Biochemist: The target is the bacterial transcriptional regulator GltC: MDLRQLEYIVEIAEEKNITKAAKKLYITQSALNQTLLKLEKEIGEPLFERSKLNLYLTEIGKIYVEEAKKILEIKKKHMKKLMR

The starting antibody Fv, numbered sequentially along each chain, is: VH: DVQLQESGPSLVKPSQTLSLTCSVTGDSITRGDWSWIRKFPGNRLEYMGYVTNEGKTGYNPSLKSRISITRDTSKNQYYLDLNSVTTEDTATYYCANLNRGYWGQGTLVTVSA VL: DIVLTQSPATLSVTPGNSVSLSCRASQSVEQDLHWYQQKSHESPRLLIKYTFFRHSGIPSRFRGRGRGTRFRLSINSVETEDFGMYFCQQDLTLIDTFGGGTKLEIK

Folding the sequences together gives this model.
Amino acid sequence: MDLRQLEYIVEIAEEKNITKAAKKLYITQSALNQTLLKLEKEIGEPLFERSKLNLYLTEIGKIYVEEAKKILEIKKKHMKKLMR
Amino acid sequence: DVQLQESGPSLVKPSQTLSLTCSVTGDSITRGDWSWIRKFPGNRLEYMGYVTNEGKTGYNPSLKSRISITRDTSKNQYYLDLNSVTTEDTATYYCANLNRGYWGQGTLVTVSA
Amino acid sequence: DIVLTQSPATLSVTPGNSVSLSCRASQSVEQDLHWYQQKSHESPRLLIKYTFFRHSGIPSRFRGRGRGTRFRLSINSVETEDFGMYFCQQDLTLIDTFGGGTKLEIK
């Protein structure tokens, strides 16, 4: 499990747009999409559902993002304690 | 337990408007995108157009001046109107939610004098 | 106006053998390439979404692969129920397009 993958998926979910998320992450849309695809293959399920105008989380995607946010928050708390 | 059912005439005369209804049960048409697709004799599929969860529409440019897709959320139905039909519009017409893999059974519409 | 070209147009196979169906896009569709089966007098059936993901209830003998402009659907150990038409579809653009289909028939 790569914490960078967690950050990428959370950013896609917040932007609801892979291109915008890639810009915020300072990577190409292709690189972010490849990361997403690799993760979805490992899980065996898509995390996002694309529609004509919108990008939505699947049920598995909602679970993944919820847990990813918890993991990332724990990392933030540990880093703050270490920097004191 | 999601069902889509096409309804409308099976025979339409040239120059008239072909009008079809898709009745949806088990899901709301305000969720996701809903489409019309037709299959010509010879097994060629053509995507006709869509209506989004917000009610916005988009049409295949080959049909743009002739096609209209509308909906009635209170009836959970969406509609196809295709104006000025010719015999080349003879096809089996499907309503579908392609993202979810939902398809109606299809309805054959024949355009003949 | 993305054109999807499927080959071969017809594929004859003895049950138990494996096959691979091709779909080529005129320009990249990324991973937004999907596969359908349609048997006579039935509605299309979604097999594979986003190049790789089997739809619910689809047997594991169906597998998709590809990226960009070149895609394949593999069917390992074809069963008698698998005969029919197979279509690829792209939805990267707002107006979807379908391939011309491959007919899978008994040899």

Structural biologist: All the structures and binding effects here come from a prediction model, not from laboratory measurement.

Biochemist: The first mutant combines heavy N99→F and light Y50→F. What do the original residues touch?

Structural biologist: Both hydrogen-bond to the backbone of target R50, and heavy N99 also rests against target E49. The mutant is predicted to bind more weakly, so the starting design remains the incumbent. No reliable pose emerges. Phenylalanine lacks a hydrogen-bonding side chain, which may matter, but neither substitution can be singled out.

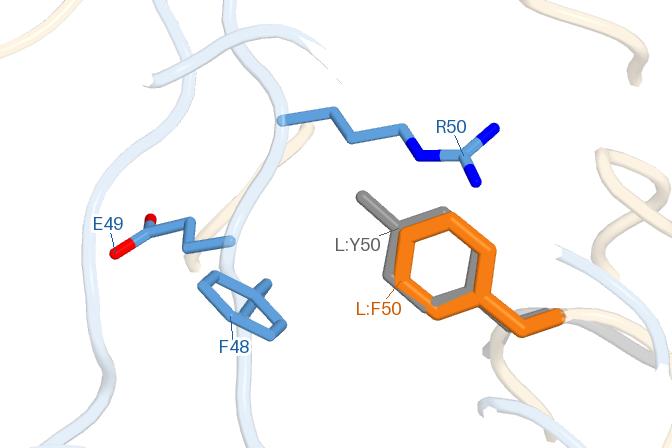
Light Y50→F, overlaid on the earlier pose near target F48, E49 and R50, with the old side chain gray, the new one orange and the target blue. Here and below, any dashes link polar atoms that lie close in one sampled model; some don't hold up in repeat predictions, and the text doesn't count them.

Biochemist: What about light D96→T alone?

Structural biologist: Light D96, in CDR-L3, forms a salt bridge with target K52. The substitution is predicted to diminish binding and is dropped. The model cannot place this mutant confidently either. Threonine is uncharged, so the lysine probably loses a partner that helps anchor the complex.

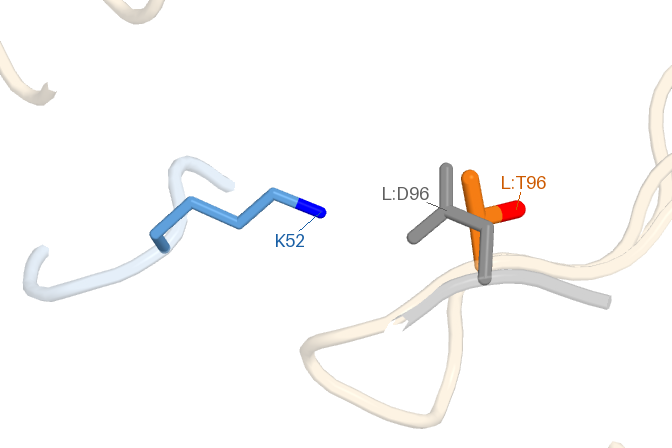
Light D96→T beside target K52.

Biochemist: And heavy Y50→W, in CDR-H2?

Structural biologist: The tyrosine lies against target K52. With tryptophan, the design is predicted to bind more tightly and becomes the incumbent. The larger ring touches both target K52 and L53, plausibly covering more of their nonpolar surface. The pose also shifts: heavy D33 gains a hydrogen bond to target S51, while heavy Y47 loses one to target K52.

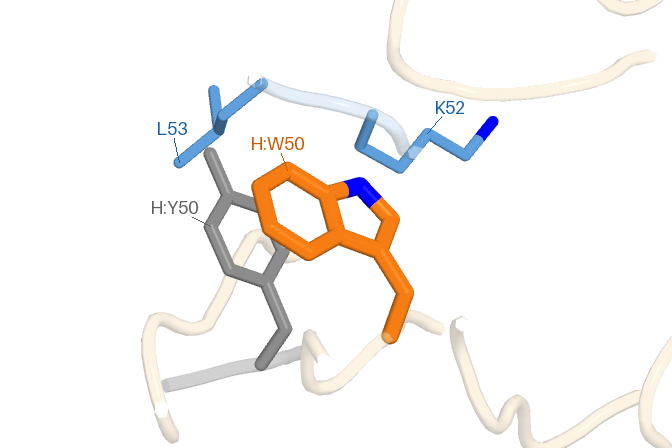
Heavy Y50→W with target K52 and L53.

Biochemist: Next come heavy T52→V, light E30→D and light F53→I together.

Structural biologist: In the incumbent, heavy T52 contacts target L53, light E30 grazes target Q29, and light F53 sits on target L37 and K38. The trio outperforms in silico, and all three carry forward. Heavy V52 meets target K52 as well as L53, and light D30 hydrogen-bonds to target S30. Light I53 keeps only target L37, but neighboring light F52 picks up target L37 and K38. A closer fit along that helix may help, though the credit cannot be divided.

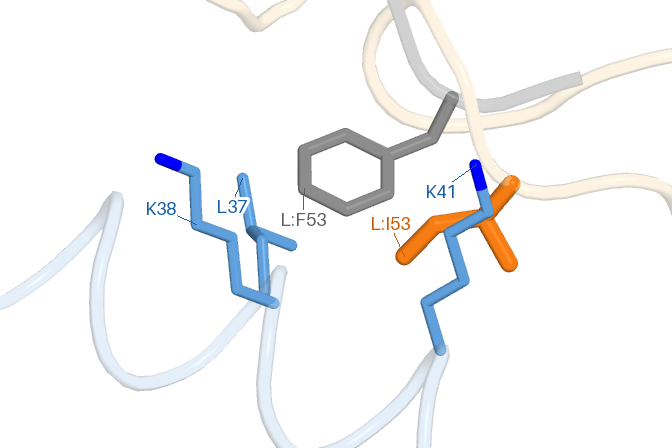
Light F53→I near target L37, K38 and K41.

Biochemist: How does heavy N99→D fare with light D30→N?

Structural biologist: Heavy N99 bonds to the backbone of target R50, and light D30 to target S30. Predicted binding is weaker, and the incumbent stays. Heavy D99 makes no lasting contact, light N30 turns to target Q29, and light R67 loses its bond to target S30. Aspartate cannot donate a hydrogen bond as asparagine can and might be repelled by target E49, but either substitution could be responsible.

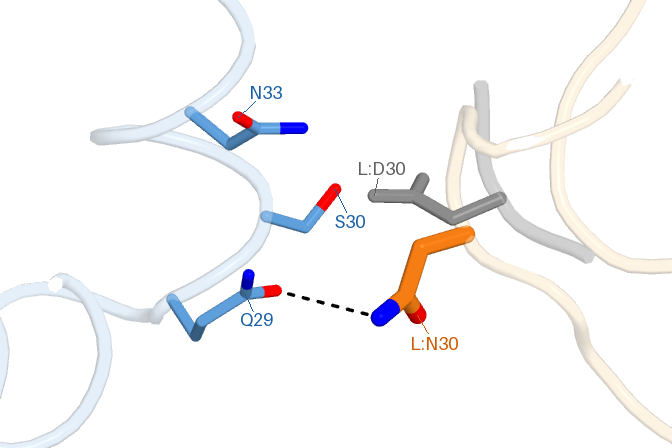
Light D30→N with target Q29, S30 and N33.

Biochemist: Light D91→E adds just one methylene. What happens?

Structural biologist: Light D91, in CDR-L3, only brushes target K52. The mutant underperforms badly in silico and is discarded. The glutamate finds no stable partner and light F52 leaves target K38, although light D32 gains a salt bridge with target R50. These contacts do not explain so large a drop; perhaps the longer side chain disturbs its loop.

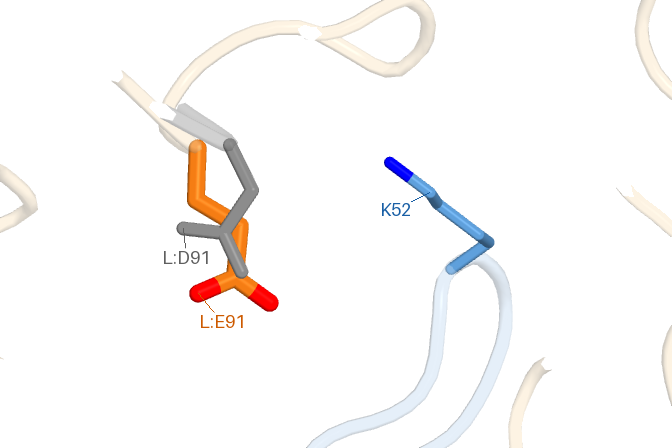
Light D91→E near target K52.

Biochemist: What of light D30→Y with light F52→L?

Structural biologist: Light D30 has its bond to target S30, while light F52, in CDR-L2, spans target L37, K38 and K41. This pair is predicted to bind far more weakly, so neither is kept. Light Y30 rests on target Q29, light L52 retains only target K41, and light R67 again releases target S30. Lost polar bonds and thinner coverage of the helix could both contribute.

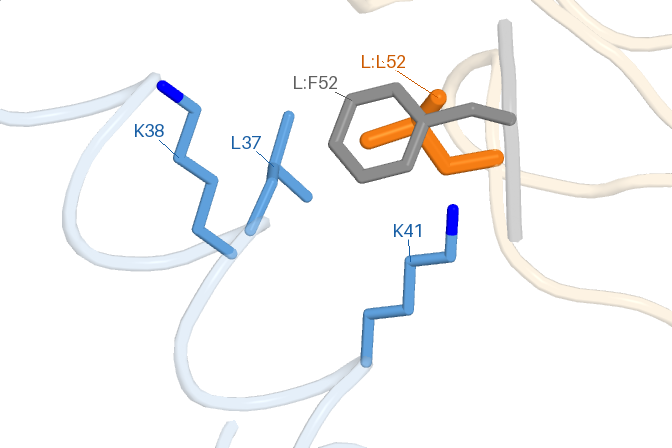
Light F52→L facing target L37, K38 and K41.

Biochemist: Suppose heavy V52→M is paired with light I53→M.

Structural biologist: The valine touches target K52 and L53, and the isoleucine target L37. The methionines are predicted to diminish binding, leaving the incumbent in place. Light M53 extends to target E40 and K41, but heavy M52 holds only target L53, and heavy D33 loses its bond to target S51. Compact, branched side chains may fit better than flexible ones at one or both sites.

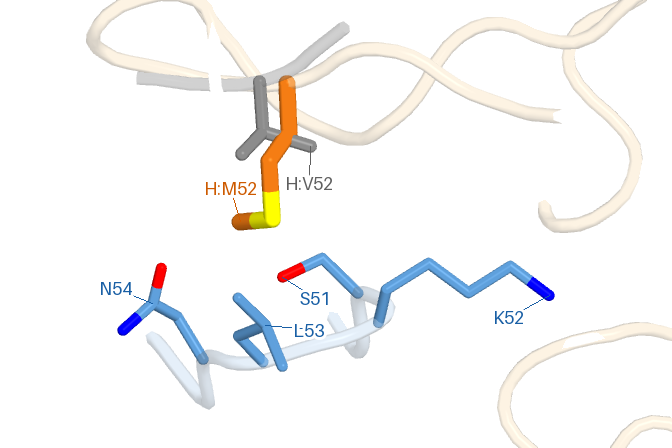
Heavy V52→M beside target S51, K52, L53 and N54.

Biochemist: Then there is heavy N53→P with light L92→R.

Structural biologist: Heavy N53 hydrogen-bonds to target Y56, and light L92 has no regular contact. Together the substitutions are predicted to boost binding, giving a new incumbent. The contacts offer little explanation: the proline has no consistent partner, the arginine just skims target Q29, and heavy V52 slips off target K52. Proline might stiffen CDR-H2, but that is conjecture.

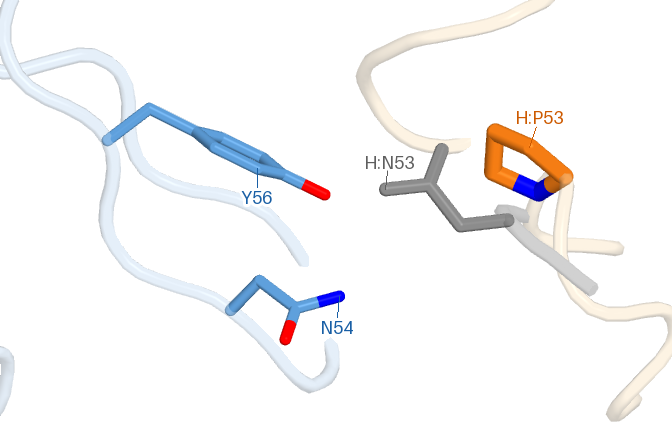
Heavy N53→P near target N54 and Y56.

Biochemist: What if light Y50→F returns, now with heavy N99→H?

Structural biologist: By now light Y50 leans on target L37 and R50, while heavy N99 still bonds to the backbone of target R50. Predicted binding is essentially unchanged, and the incumbent stands. Light F50 preserves both contacts, and heavy H99 settles against target R50 without the hydrogen bond. The tyrosine hydroxyl therefore looks dispensable in this pose, unless the two effects cancel.

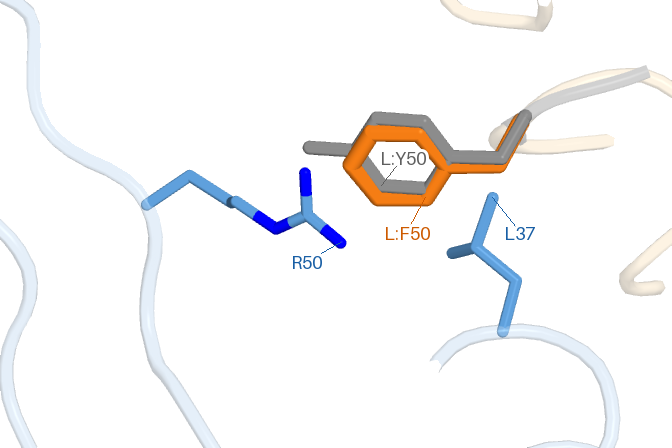
Light Y50→F with target L37 and R50.

Biochemist: How about heavy R100→Y and light Q31→D?

Structural biologist: Heavy R100, in CDR-H3, is salt-bridged to target E49, and light Q31 lies across target Q34 and L37. This mutant underperforms in silico and is set aside. Heavy Y100 still touches and hydrogen-bonds to target E49, but without a complementary charge. Light D31 gives up its packing for a bond to target S30. Either trade could be the costly one.

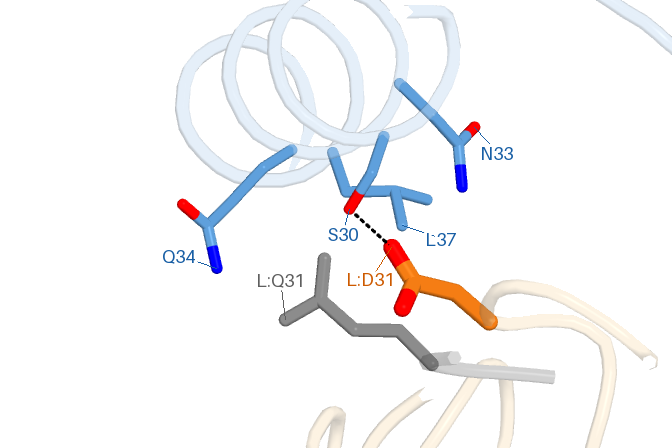
Light Q31→D among target S30, N33, Q34 and L37.

Biochemist: And heavy D33→T with light D30→E and light D91→E?

Structural biologist: Heavy D33 contacts target S51 and K52, bonding to the lysine's backbone. Light D30 bonds to target S30, and light D91 is at the fringe of target K52. The combination is predicted to bind more weakly and is not adopted. Heavy T33 keeps the backbone bond and adds one to target S51, but both glutamates make only glancing contact, and heavy N99 loses its bond to target R50. Light D91→E is a suspect, given its result alone.

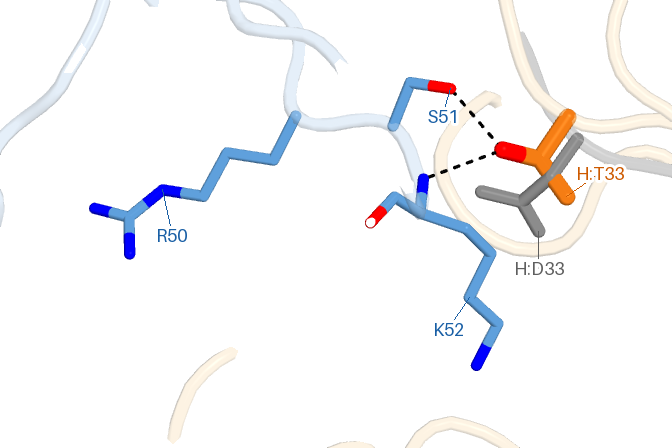
Heavy D33→T beside target R50, S51 and K52.

Biochemist: What do heavy G32→S and light Q31→Y do?

Structural biologist: The glycine faintly touches target E49, S51 and Y56, and the glutamine rests on target Q34 and L37. The pair outperforms in silico and takes over as the incumbent. Light Y31 keeps both contacts and adds a hydrogen bond to target Q34, while heavy S32 only grazes target E49. Heavy E54 also gains a bond to target Y56. A ring with a polar tip plausibly suits this mixed helical surface, although the serine may contribute too.

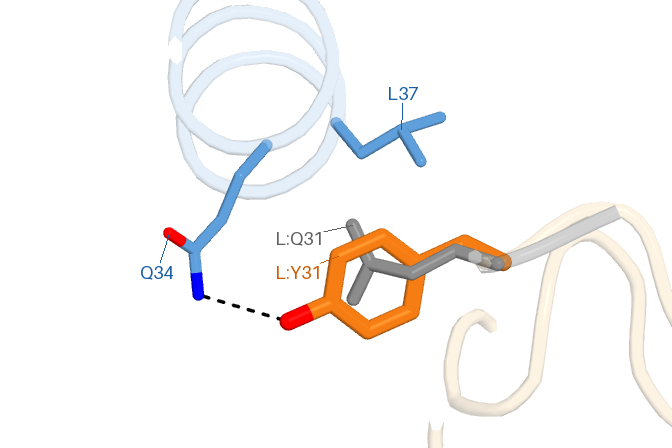
Light Q31→Y against target Q34 and L37.

Biochemist: Light F52→E would put an acid near target lysines. How does it do?

Structural biologist: The phenylalanine covers target L37, K38 and K41. Glutamate is predicted to diminish binding sharply, so the ring stays. Light E52 forms no salt bridge and hardly reaches target Q34, and light D30 loses a bond to target N33. This patch seems to need nonpolar contact with the leucine and the lysines' carbon chains, which also fits the result for the mutant carrying light L52.

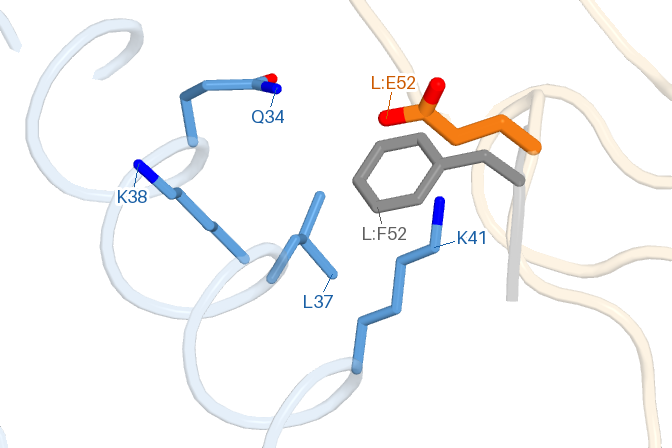
Light F52→E near target Q34, L37, K38 and K41.

Biochemist: What about heavy W34→R, in CDR-H1?

Structural biologist: The tryptophan makes no sustained contact with the target. The mutant performs about equally in silico, and the incumbent is retained. Arginine likewise stays clear of the target, which probably explains the indifference, though heavy N99 adds a bond to target E49. That does not show the antibody would fold equally well.

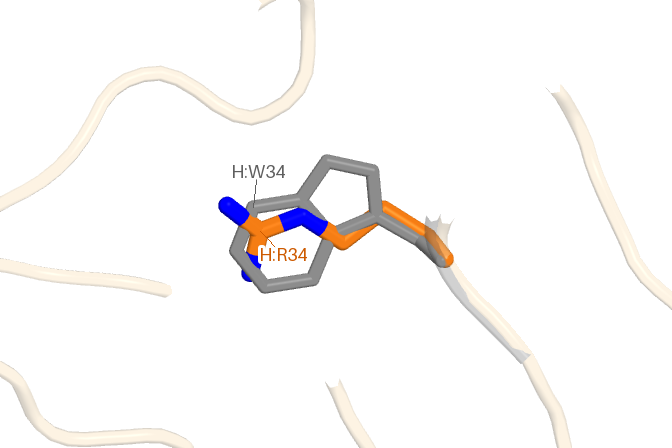
Heavy W34→R, with no target residue close enough to draw.

Biochemist: And heavy E54→I, heavy N99→H and light D96→Q combined?

Structural biologist: Heavy E54 hydrogen-bonds to target N54 and Y56, heavy N99 to the backbone of target R50, and light D96 pairs with target K52. The mutant is predicted to bind much more weakly and is rejected. It yields no trustworthy pose. The histidine is tolerated in an earlier mutant, whereas neutralizing light D96 is unfavorable alone, so the lost salt bridge is a likely cause, perhaps compounded by losing heavy E54.

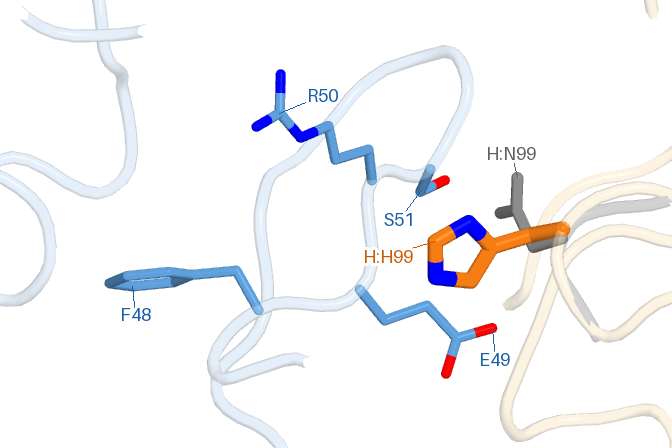
Heavy N99→H, overlaid on the earlier pose near target F48, E49, R50 and S51.

Biochemist: Which design comes out best overall?

Structural biologist: The incumbent carrying heavy G32→S, Y50→W, T52→V and N53→P, with light E30→D, Q31→Y, F53→I and L92→R. It is predicted to bind far more tightly than the start, with a confidently modelled interface.

Its sequence is: VH: DVQLQESGPSLVKPSQTLSLTCSVTGDSITRSDWSWIRKFPGNRLEYMGWVVPEGKTGYNPSLKSRISITRDTSKNQYYLDLNSVTTEDTATYYCANLNRGYWGQGTLVTVSA VL: DIVLTQSPATLSVTPGNSVSLSCRASQSVDYDLHWYQQKSHESPRLLIKYTFIRHSGIPSRFRGRGRGTRFRLSINSVETEDFGMYFCQQDRTLIDTFGGGTKLEIK

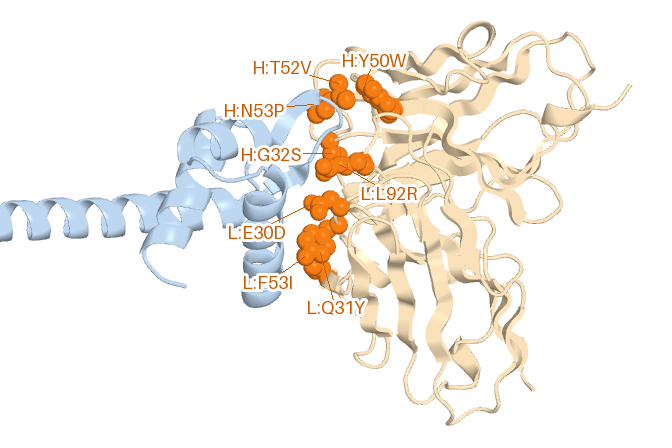
The whole final complex, with the target pale blue, the binder pale orange and side chains that differ from the start as orange spheres.

Biochemist: So what does this target want from a binder?

Structural biologist: The predictions favor gripping two regions. Around the loop at target K52, they favor an acid at light 96 for the lysine's charge and a broad ring at heavy 50 against target K52 and L53, with compact heavy V52 alongside. Heavy D33, E54 and N99 supply hydrogen bonds, and heavy R100 matches the charge of target E49.

On the helical face, they favor aromatic light F52 over target L37, K38 and K41, supported by light Y31, I53 and a ring at light 50. Light D30 and R67 provide polar partners for target S30. Many of these preferences rest on combined substitutions. The clearest things to avoid are neutralizing light D96, lengthening light D91 to glutamate, and trading the ring of light F52 for an acid just because lysines are nearby.